# Designing a nanobody against a bacterial antitoxin

A surface that mixes hydrophobic and charged side chains poses a chemical problem: a binder must cover the greasy parts without stripping water from charges that it cannot pair. The target here, the antitoxin component of a bacterial toxin-antitoxin system, presented such a surface across its helices and loops.

Target sequence: MSDNFTIDNFESIYEAILLIEERFSEVSQAEDFVLSPHGVIMLDSIAMRLQVIGELVKKIKKSDPDIFTNFPNIEWGMIIRLRDIISHHYAVIDHEIIYDICKNHIPALKAAVSEILKK

Starting nanobody sequence: QVQLVESGGGLVQAGGSLRLSCAASRSDFDIYLMGWYRQAPGKQRELVADIRIFGNTRYADSVKGRFTIARDNAKNTAYLQMNSLKPEDTAVYYCNARSITRRSDTLWGQGTQVTVSS

Structure prediction before any mutation:
């Protein structure tokens, strides 16, 4: 079912996840994102990676949507929608939402993508 | 003209169950954090539960294990299942919606009374 296009896109998602994890490892609470210039750099970098993930999930949904039905615990549609929200509203997006995503949703996404890629 | 309409309140005996519903009139419901707050006579309004856009939930300690919050984005509706009700759960329950952007106002329903008799 999966082709090179789908696998390549999931590899790119996986790489984006690893970058998010590396940057989030420096963050212990949501306020860390806004209390220092370094925190803001981490927030900006993570938000950019989340947009990349959303765009790639959108591409996969167009070409191979059935793969997502094997992972119903992941809100794939909201991942795509989050990309649109960040793209249009980043200056006002609540940093607590970015923190919540990193803390509570990235681990499950990583597990699903790792399983798809047999890592 | 976003409106939140609560339903499902009423009088119930202790140990009973109720399911509250909060219907929203907006097509962008899926970007709202949905929550339930309650206010008993003479007390401050307090968070009961909320559910975020990816489906993760929070609960007040006093309701954990008894209440379950859910959302159905296709129906623009949030739900609060309240089991094992106690007299101290008696309050007006308010639905709350907050966009994930700081530019949007917080929205409140008009409230629905829940009364738990002992």
């Amino acid at each position: 079912m999966s082709d090179n296009f789908t696998i390549d896109n999931f590899e790119s998602i996986y790489e984006a996840i690893l970058l998010i994890e590396e940057r989030f490892s420096e963050v212990s609470q949501a306020e860390d994102f806004v209390l220092s210039p370094h925190g803001v750099i981490m927030l900006d970098s993570i938000a950019m990676r989340l947009q990349v993930i959303g765009e790639l999930v959108k591409k996969i949904k167009k070409s191979d949507p059935d793969i997502f039905t094997n992972f119903p615990n992941i809100e794939w549609g909201m991942i795509i929608r989050l990309r649109d929200i960040i793209s249009h509203h980043y200056a006002v997006i609540d940093h607590e939402i970015i923190y919540d995503i990193c803390k509570n949703h990235i681990p499950a996404l990583k597990a699903a993508v790792s399983e798809i890629l047999k890592k | 003209q976003v409106q939140l309409v609560e339903s499902g309140g009423g009088l119930v005996q202790a140990g009973g169950s109720l399911r509250l519903s909060c219907a929203a009139s907006r097509s962008d419901f899926d970007i709202y954090l949905m929550g339930w707050y309650r206010q008993a006579p003479g007390k401050q309004r307090e968070l009961v539960a909320d559910i975020r856009i990816f489906g993760n939930t929070r609960y007040a300690d006093s309701v954990k294990g008894r209440f379950t919050i859910a959302r159905d984005n296709a129906k623009n509706t949030a739900y609060l299942q309240m089991n094992s009700l106690k007299p101290e759960d008696t309050a007006v329950y308010y639905c709350n919606a907050r966009s994930i952007t700081r530019r949007s106002d917080t929205l409140w329903g008009q409230g629905t009374q829940v009364t738990v008799s002992s």

All structures and outcomes here were computational predictions, and none was measured by experiment. Each candidate was made from and compared with the working design, the best one up to that point. Numbering runs sequentially along each chain, and CDR1 to CDR3 are the nanobody's binding loops.

## D30E + I31Q + I100T

The first candidate lengthened an acid in CDR1 and made isoleucines in CDR1 and CDR3 polar. The starting nanobody had no reliable placement, so the old contacts were unknown. The calculation disfavored the change. Placement remained uncertain, leaving no structural explanation.

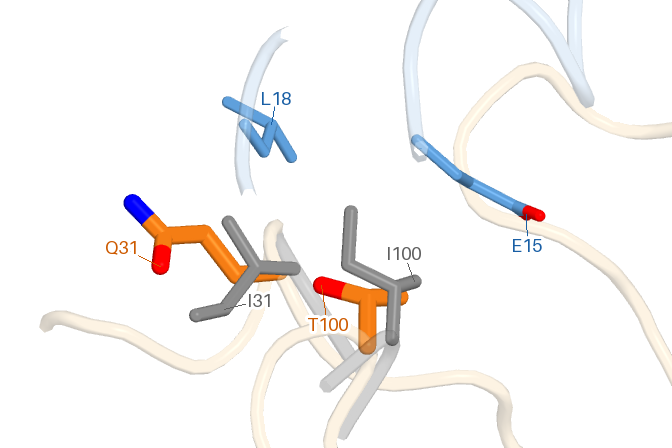
I100T and I31Q near target E15 and L18, with the old binder laid onto the new pose (old side chains gray, new ones orange, target residues blue). Only one of the repeated predictions is pictured each time, with dashes for its possible hydrogen bonds; a bond that most other predictions lack is treated as absent in the text.

## S104G

CDR3 serine 104, whose contacts were likewise unknown, lost its side chain. The mutation was predicted to stabilize the complex and entered the working design. The nanobody could now be placed, although G104 made no consistent target contact. Glycine's backbone freedom may have helped the loop adopt a suitable shape.

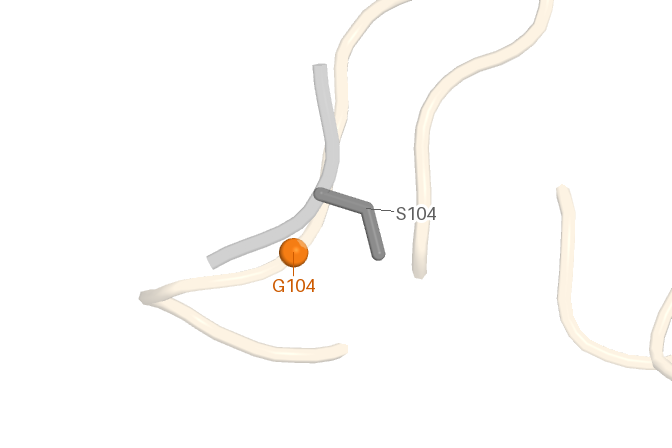
S104G, with no target residue close enough to draw.

## R52Y + N56T

In CDR2, R52 only grazed target D100, while N56 hydrogen-bonded to target D100 and H105 and lay against the histidine. The pair was strongly favored by the calculation and carried forward.

Y52 rested on target I97 and D100, and T56 kept the hydrogen bonds while leaning on that aspartate. Binder F54 gained target L82, though binder D30 left target M78. The tyrosine ring plausibly covered this partly nonpolar surface better than arginine, but neither mutation was tested alone.

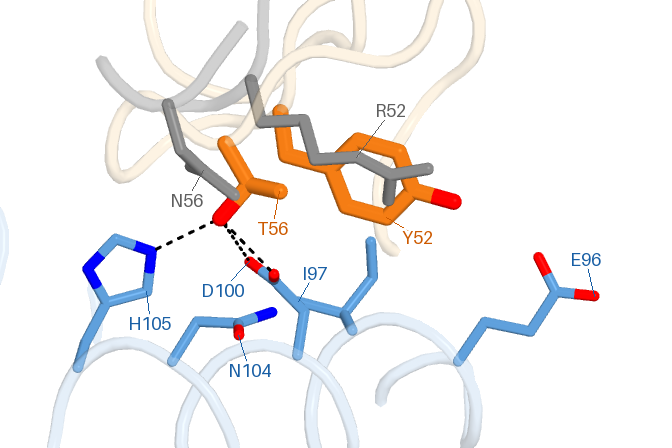
R52Y and N56T beside target E96, I97, D100, N104 and H105.

## F54L + I100L

F54 in CDR2 sat among target E75, M78, I79, L82, I101 and H105. Binder I100 touched target I85, I93 and I97 and shared a backbone hydrogen bond with target D94. Leucine at both positions was expected to hurt greatly. The model could no longer place the nanobody reliably, perhaps because leucine could not replace the broad phenyl ring.

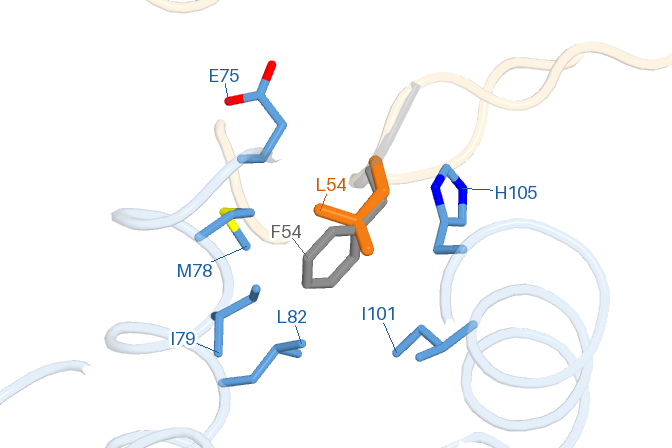
F54L with target E75, M78, I79, L82, I101 and H105.

## D30L + Y52F + I100L

Binder D30 formed a salt bridge with target R81, Y52 covered target I97 and D100, and I100 lay among the target's isoleucines. With all three replaced, the nanobody was far less likely to bind, by the model. No dependable pose remained. Losing the charge pair was one possible cause, inseparable from the missing hydroxyl and the reshaped residue 100.

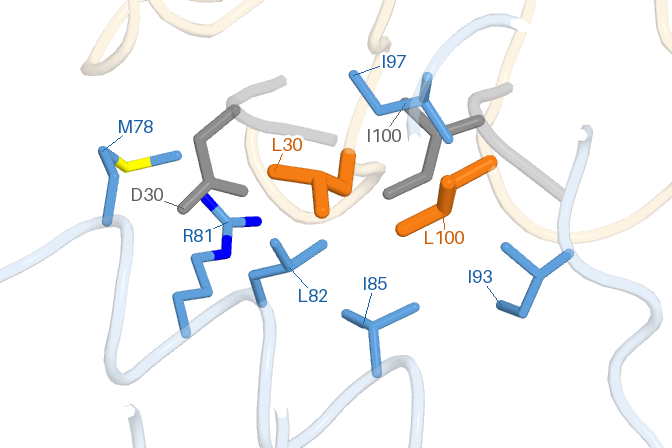
I100L and D30L with target M78, R81, L82, I85, I93 and I97.

## I53S + T101Q

I53 in CDR2 lay against target M78, while T101 in CDR3 skimmed target I85, V92, I93 and D94. The calculation strongly disfavored this pair.

S53 barely reached target M78 and I97, and Q101 only brushed target H89. Contacts shifted elsewhere: binder Y32 gained a hydrogen bond to target D94, but I31 and Y52 lost their packing against target I85 and I97, respectively. Poorer hydrophobic coverage probably outweighed the gains.

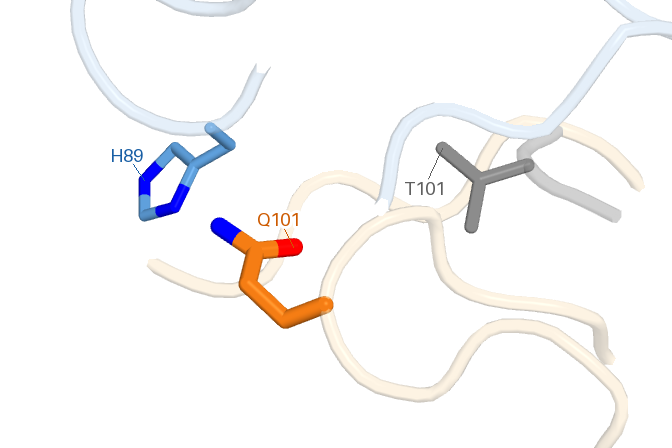
T101Q near target H89, with the old binder laid onto the new pose.

## I100A

This mutation trimmed the CDR3 isoleucine that contacted target I85, I93 and I97 to a methyl group. It was expected to help, and alanine joined the working design.

A100 kept the backbone bond to target D94 and the contact with target I97. Other interactions disappeared, including binder R98's salt bridge to target D94, so contacts alone did not explain the gain. A small residue may have let the backbones pair with less strain.

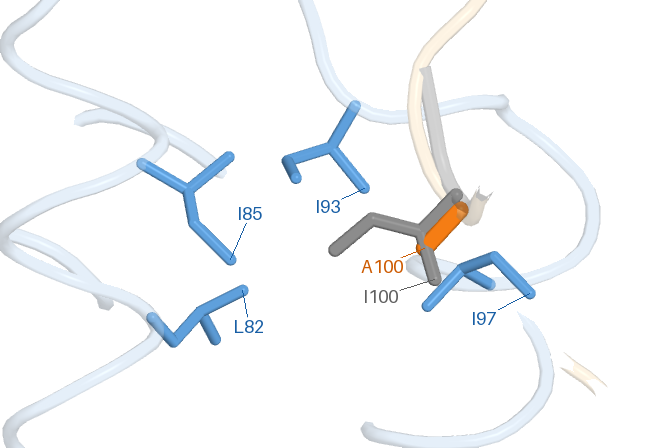
I100A beside target L82, I85, I93 and I97.

## F54M + A100I

Methionine replaced the ring lodged between the target's helices, and isoleucine returned in place of the alanine beside target I97. A large destabilization was predicted. Binder I100 regained target I85, but M54 lost target I79, L82 and I101. A flexible chain probably filled that hydrophobic pocket poorly, adding to the cost of reversing I100A.

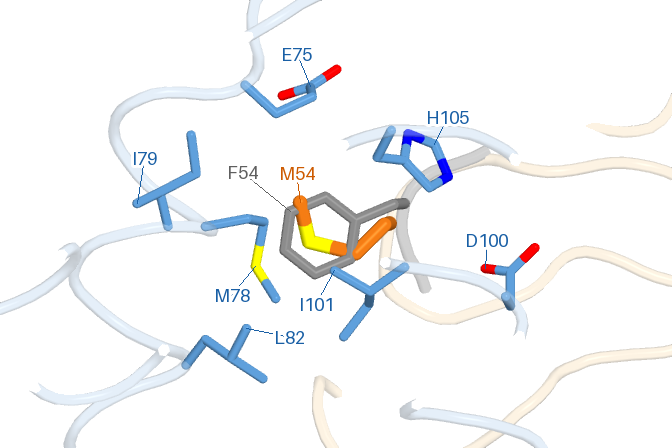
F54M among target E75, M78, I79, L82, D100, I101 and H105.

## R103N

R103 in CDR3 had no lasting contact with the target. Exchanging it for asparagine left the prediction essentially unchanged, and the working design kept arginine. N103 found no partner either, suggesting that this charge mattered little.

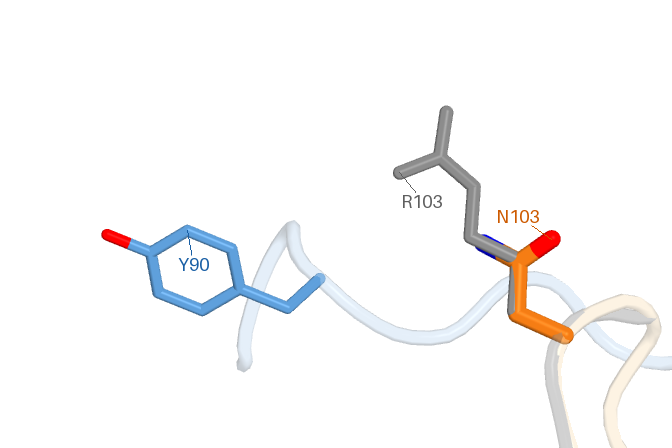
R103N near target Y90.

## I31L + Y52W + A100L

Binder I31 touched target R81 and I85, Y52 met target I97 and D100, and A100 also adjoined target I97. Their replacement was expected to hurt badly.

L31 kept the same partners, W52 added target E96, and L100 added target I85 and I93. Binder R98 also recovered its bridge to target D94. These richer contacts did not explain the result, though crowding by the larger residues was possible.

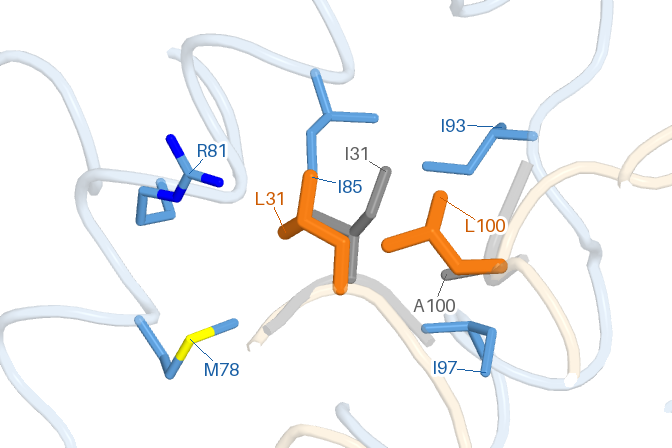
A100L and I31L with target M78, R81, I85, I93 and I97.

## Y52V + R102Y

Y52 lay across target I97 and D100, and R102 in CDR3 held target V92 through packing and a backbone hydrogen bond. The model rated this candidate much less likely to bind. Y102 preserved those interactions and added target D94, whereas V52 lost target I97 and scarcely reached target D100. The missing ring at 52 was therefore the likelier cause.

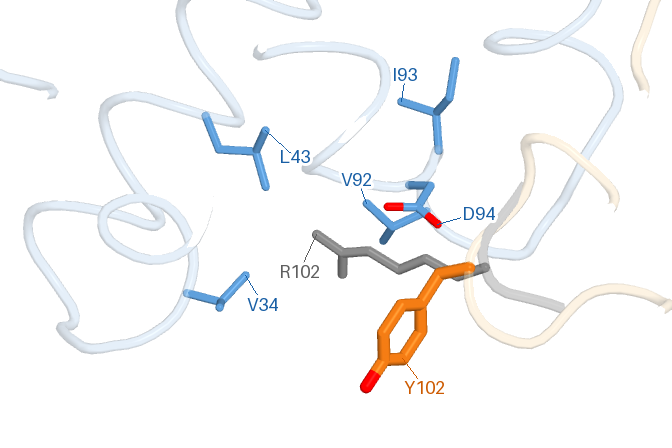
R102Y with target V34, L43, V92, I93 and D94.

## L33V + T101I + R103N

L33 in CDR1 contacted target I97, T101 rested on target A91, and R103 had no regular partner. The calculation favored this combination, and all three mutations were kept.

Binder I101 reached target I85 as well as A91, V33 drew back from target I97, and N103 stayed free. Since R103N had been neutral alone, the gain probably came from hydrophobic contact at 101, extra room at 33, or both.

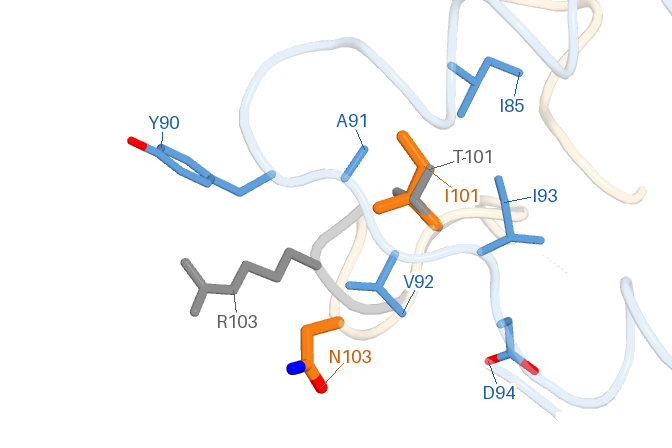
T101I and R103N near target I85, Y90, A91, V92, I93 and D94.

## V33L + A100T

Both positions bordered target I97, V33 loosely and A100 closely. Enlarging them was predicted to destabilize the complex severely. L33 and T100 each met that isoleucine, and binder R98 bridged to target D94, but binder I101 lost target I85. The added bulk may have displaced CDR3.

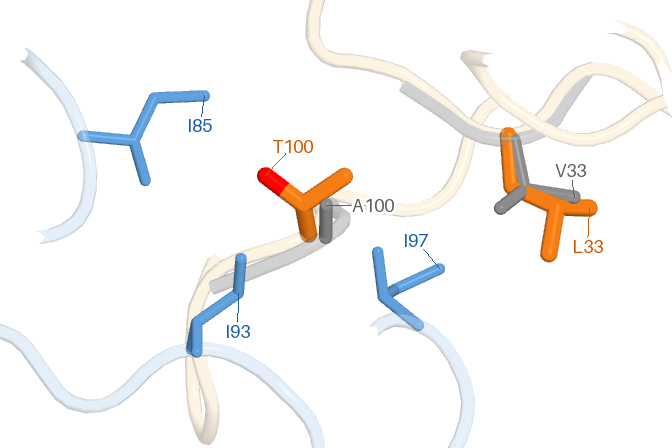
A100T and V33L beside target I85, I93 and I97.

## D30N + I31R

In CDR1, D30 touched target M78 and paired with target R81, while I31 covered target I85. The calculation disfavored the candidate. N30 offered a hydrogen bond in place of the salt bridge, and R31 brought a positive charge close to target R81. Both changes plausibly worsened the electrostatic match.

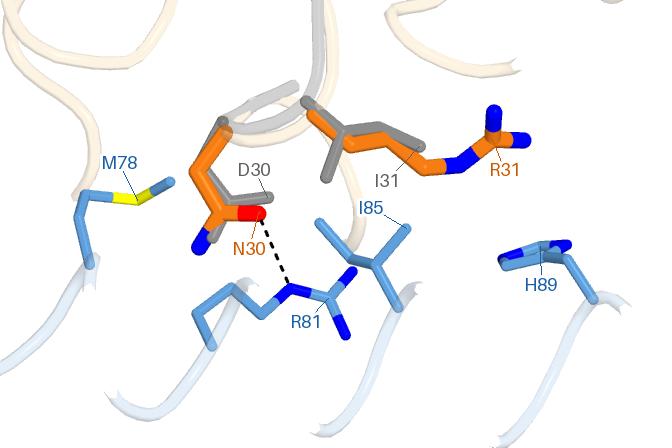
D30N and I31R with target M78, R81, I85 and H89.

## T56A

Binder T56 hydrogen-bonded to target D100 and H105. Alanine here was expected to hurt. A56 lost those bonds and only brushed target D100, N104 and H105. Because the mutation stood alone, it gave good grounds to infer that threonine's hydroxyl contributed.

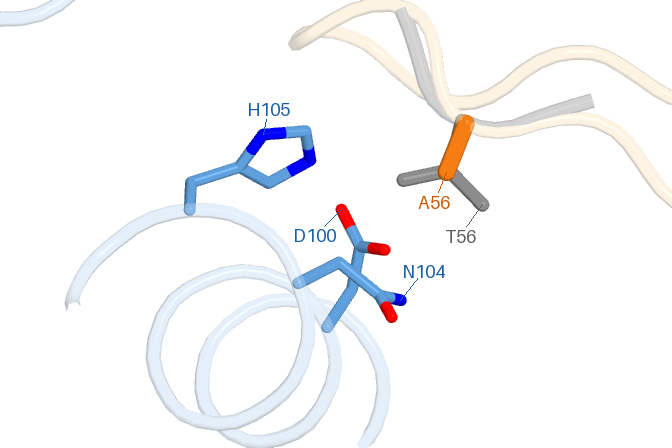
T56A near target D100, N104 and H105.

## A100I + I101N

A100 sat against target I97, and binder I101 spanned target I85 and A91. By the model, mutating both made binding far less likely. N101 lost target I85, while I100 took up target I85 and I93. A new hydrogen bond from Y52 to target E96 and other gains did not compensate. Hydrophobic bulk seemed better placed at binder position 101 than at 100.

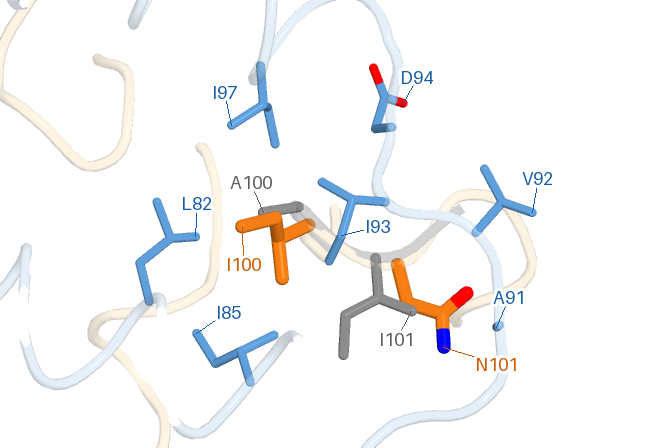
A100I and I101N with target L82, I85, A91, V92, I93, D94 and I97.

## F54E

Glutamate replaced the phenylalanine whose neighbors included target M78, I79, L82 and I101. This single mutation was strongly disfavored by the calculation. E54 lost target E75, M78, I79 and L82 and sat close to the like charge of target D100. Lost hydrophobic burial and repulsion probably acted together.

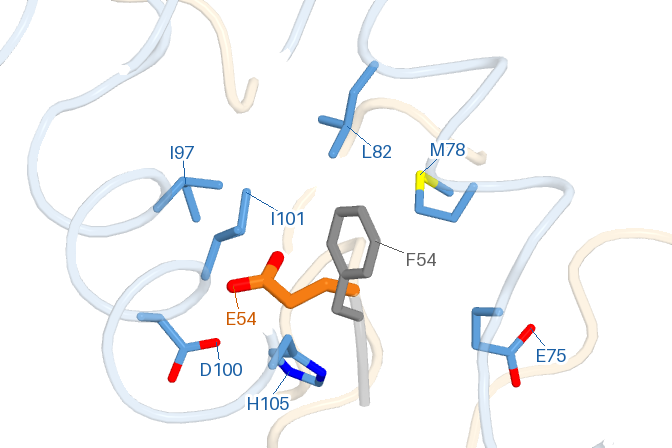
F54E among target E75, M78, L82, I97, D100, I101 and H105.

## I31L + F54L + A100L

Leucine replaced I31 beside target I85, F54 in its pocket, and A100 beside target I97. The set was predicted to destabilize the complex greatly. L31 broadened its contacts, but L54 failed to reach target I79, L82 and I101, and L100 traded target I97 for I93. As with methionine, an underfilled pocket was a likely contributor.

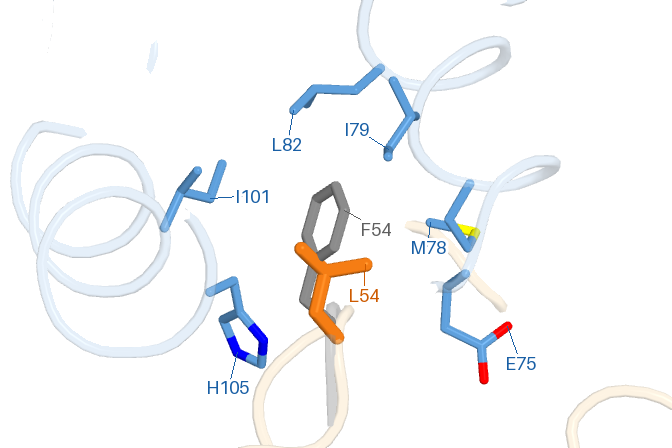
F54L beside target E75, M78, I79, L82, I101 and H105.

## D30E + F54I + R102Y

D30 paired with target R81, F54 filled the pocket, and R102 bonded to the backbone of target V92. These substitutions were expected to hurt severely. The nanobody's placement became uncertain, so no new contacts could be read. Loss of the phenyl ring was a reasonable suspect, given the other variants at 54.

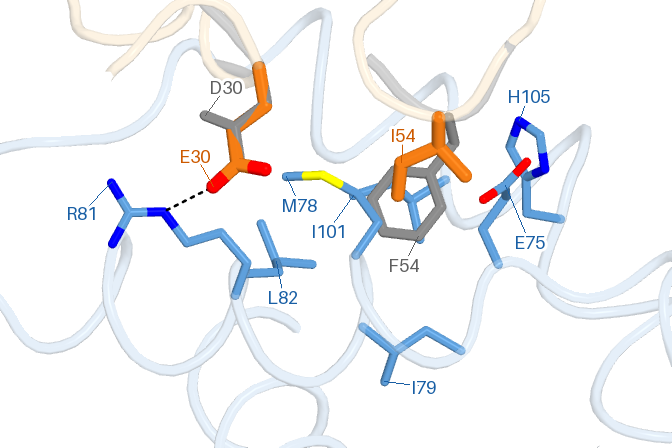
F54I and D30E with target E75, M78, I79, R81, L82, I101 and H105.

## The resulting design and what the target wants

The best design arose from the L33V + T101I + R103N candidate and also carried S104G, R52Y, N56T and I100A. It had a confidently modeled interface and was predicted to be far more likely to bind than the start.

Final sequence: QVQLVESGGGLVQAGGSLRLSCAASRSDFDIYVMGWYRQAPGKQRELVADIYIFGTTRYADSVKGRFTIARDNAKNTAYLQMNSLKPEDTAVYYCNARSAIRNGDTLWGQGTQVTVSS

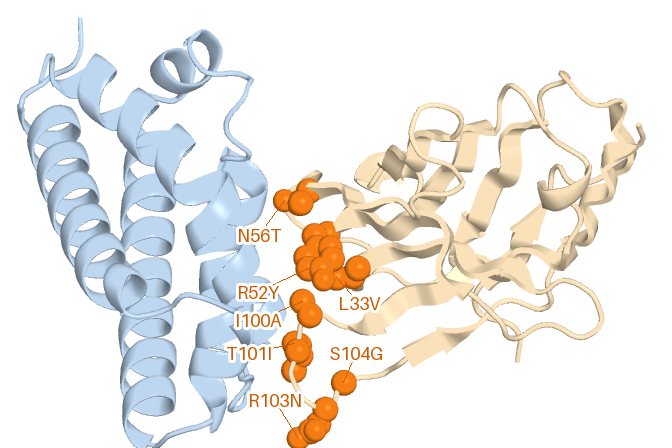
The final complex, with the target pale blue, the binder pale orange, and side chains that differ from the start as orange spheres.

In CDR2, the predictions favored phenylalanine at 54, reaching target M78, I79, L82 and I101. Every candidate that replaced it was strongly disfavored, although only glutamate was tested alone. Around it, they favored isoleucine at 53 against target M78 and I97, tyrosine at 52 over target I97 and D100, and a hydrogen-bonding side chain at 56 for target D100 and H105.

In CDR3, the favored arrangement paired the backbones of residues 100 and 102 with target D94 and V92. It placed a small alanine at 100, a hydrophobic residue at 101 toward target I85 and A91, and glycine at 104. Binder I31 also covered target I85, while binder D30 and R98 formed salt bridges with target R81 and E96. The preferences at binder positions 30, 31, 52, 53 and 101 rested on combined mutations, and R98 was never varied.

The predictions argued against an acid or an aliphatic chain at 54, bulk at 100, loss of the hydrogen bonds at 56, and positive charge beside target R81. Extra contacts alone were a poor guide, since several strongly disfavored candidates gained them.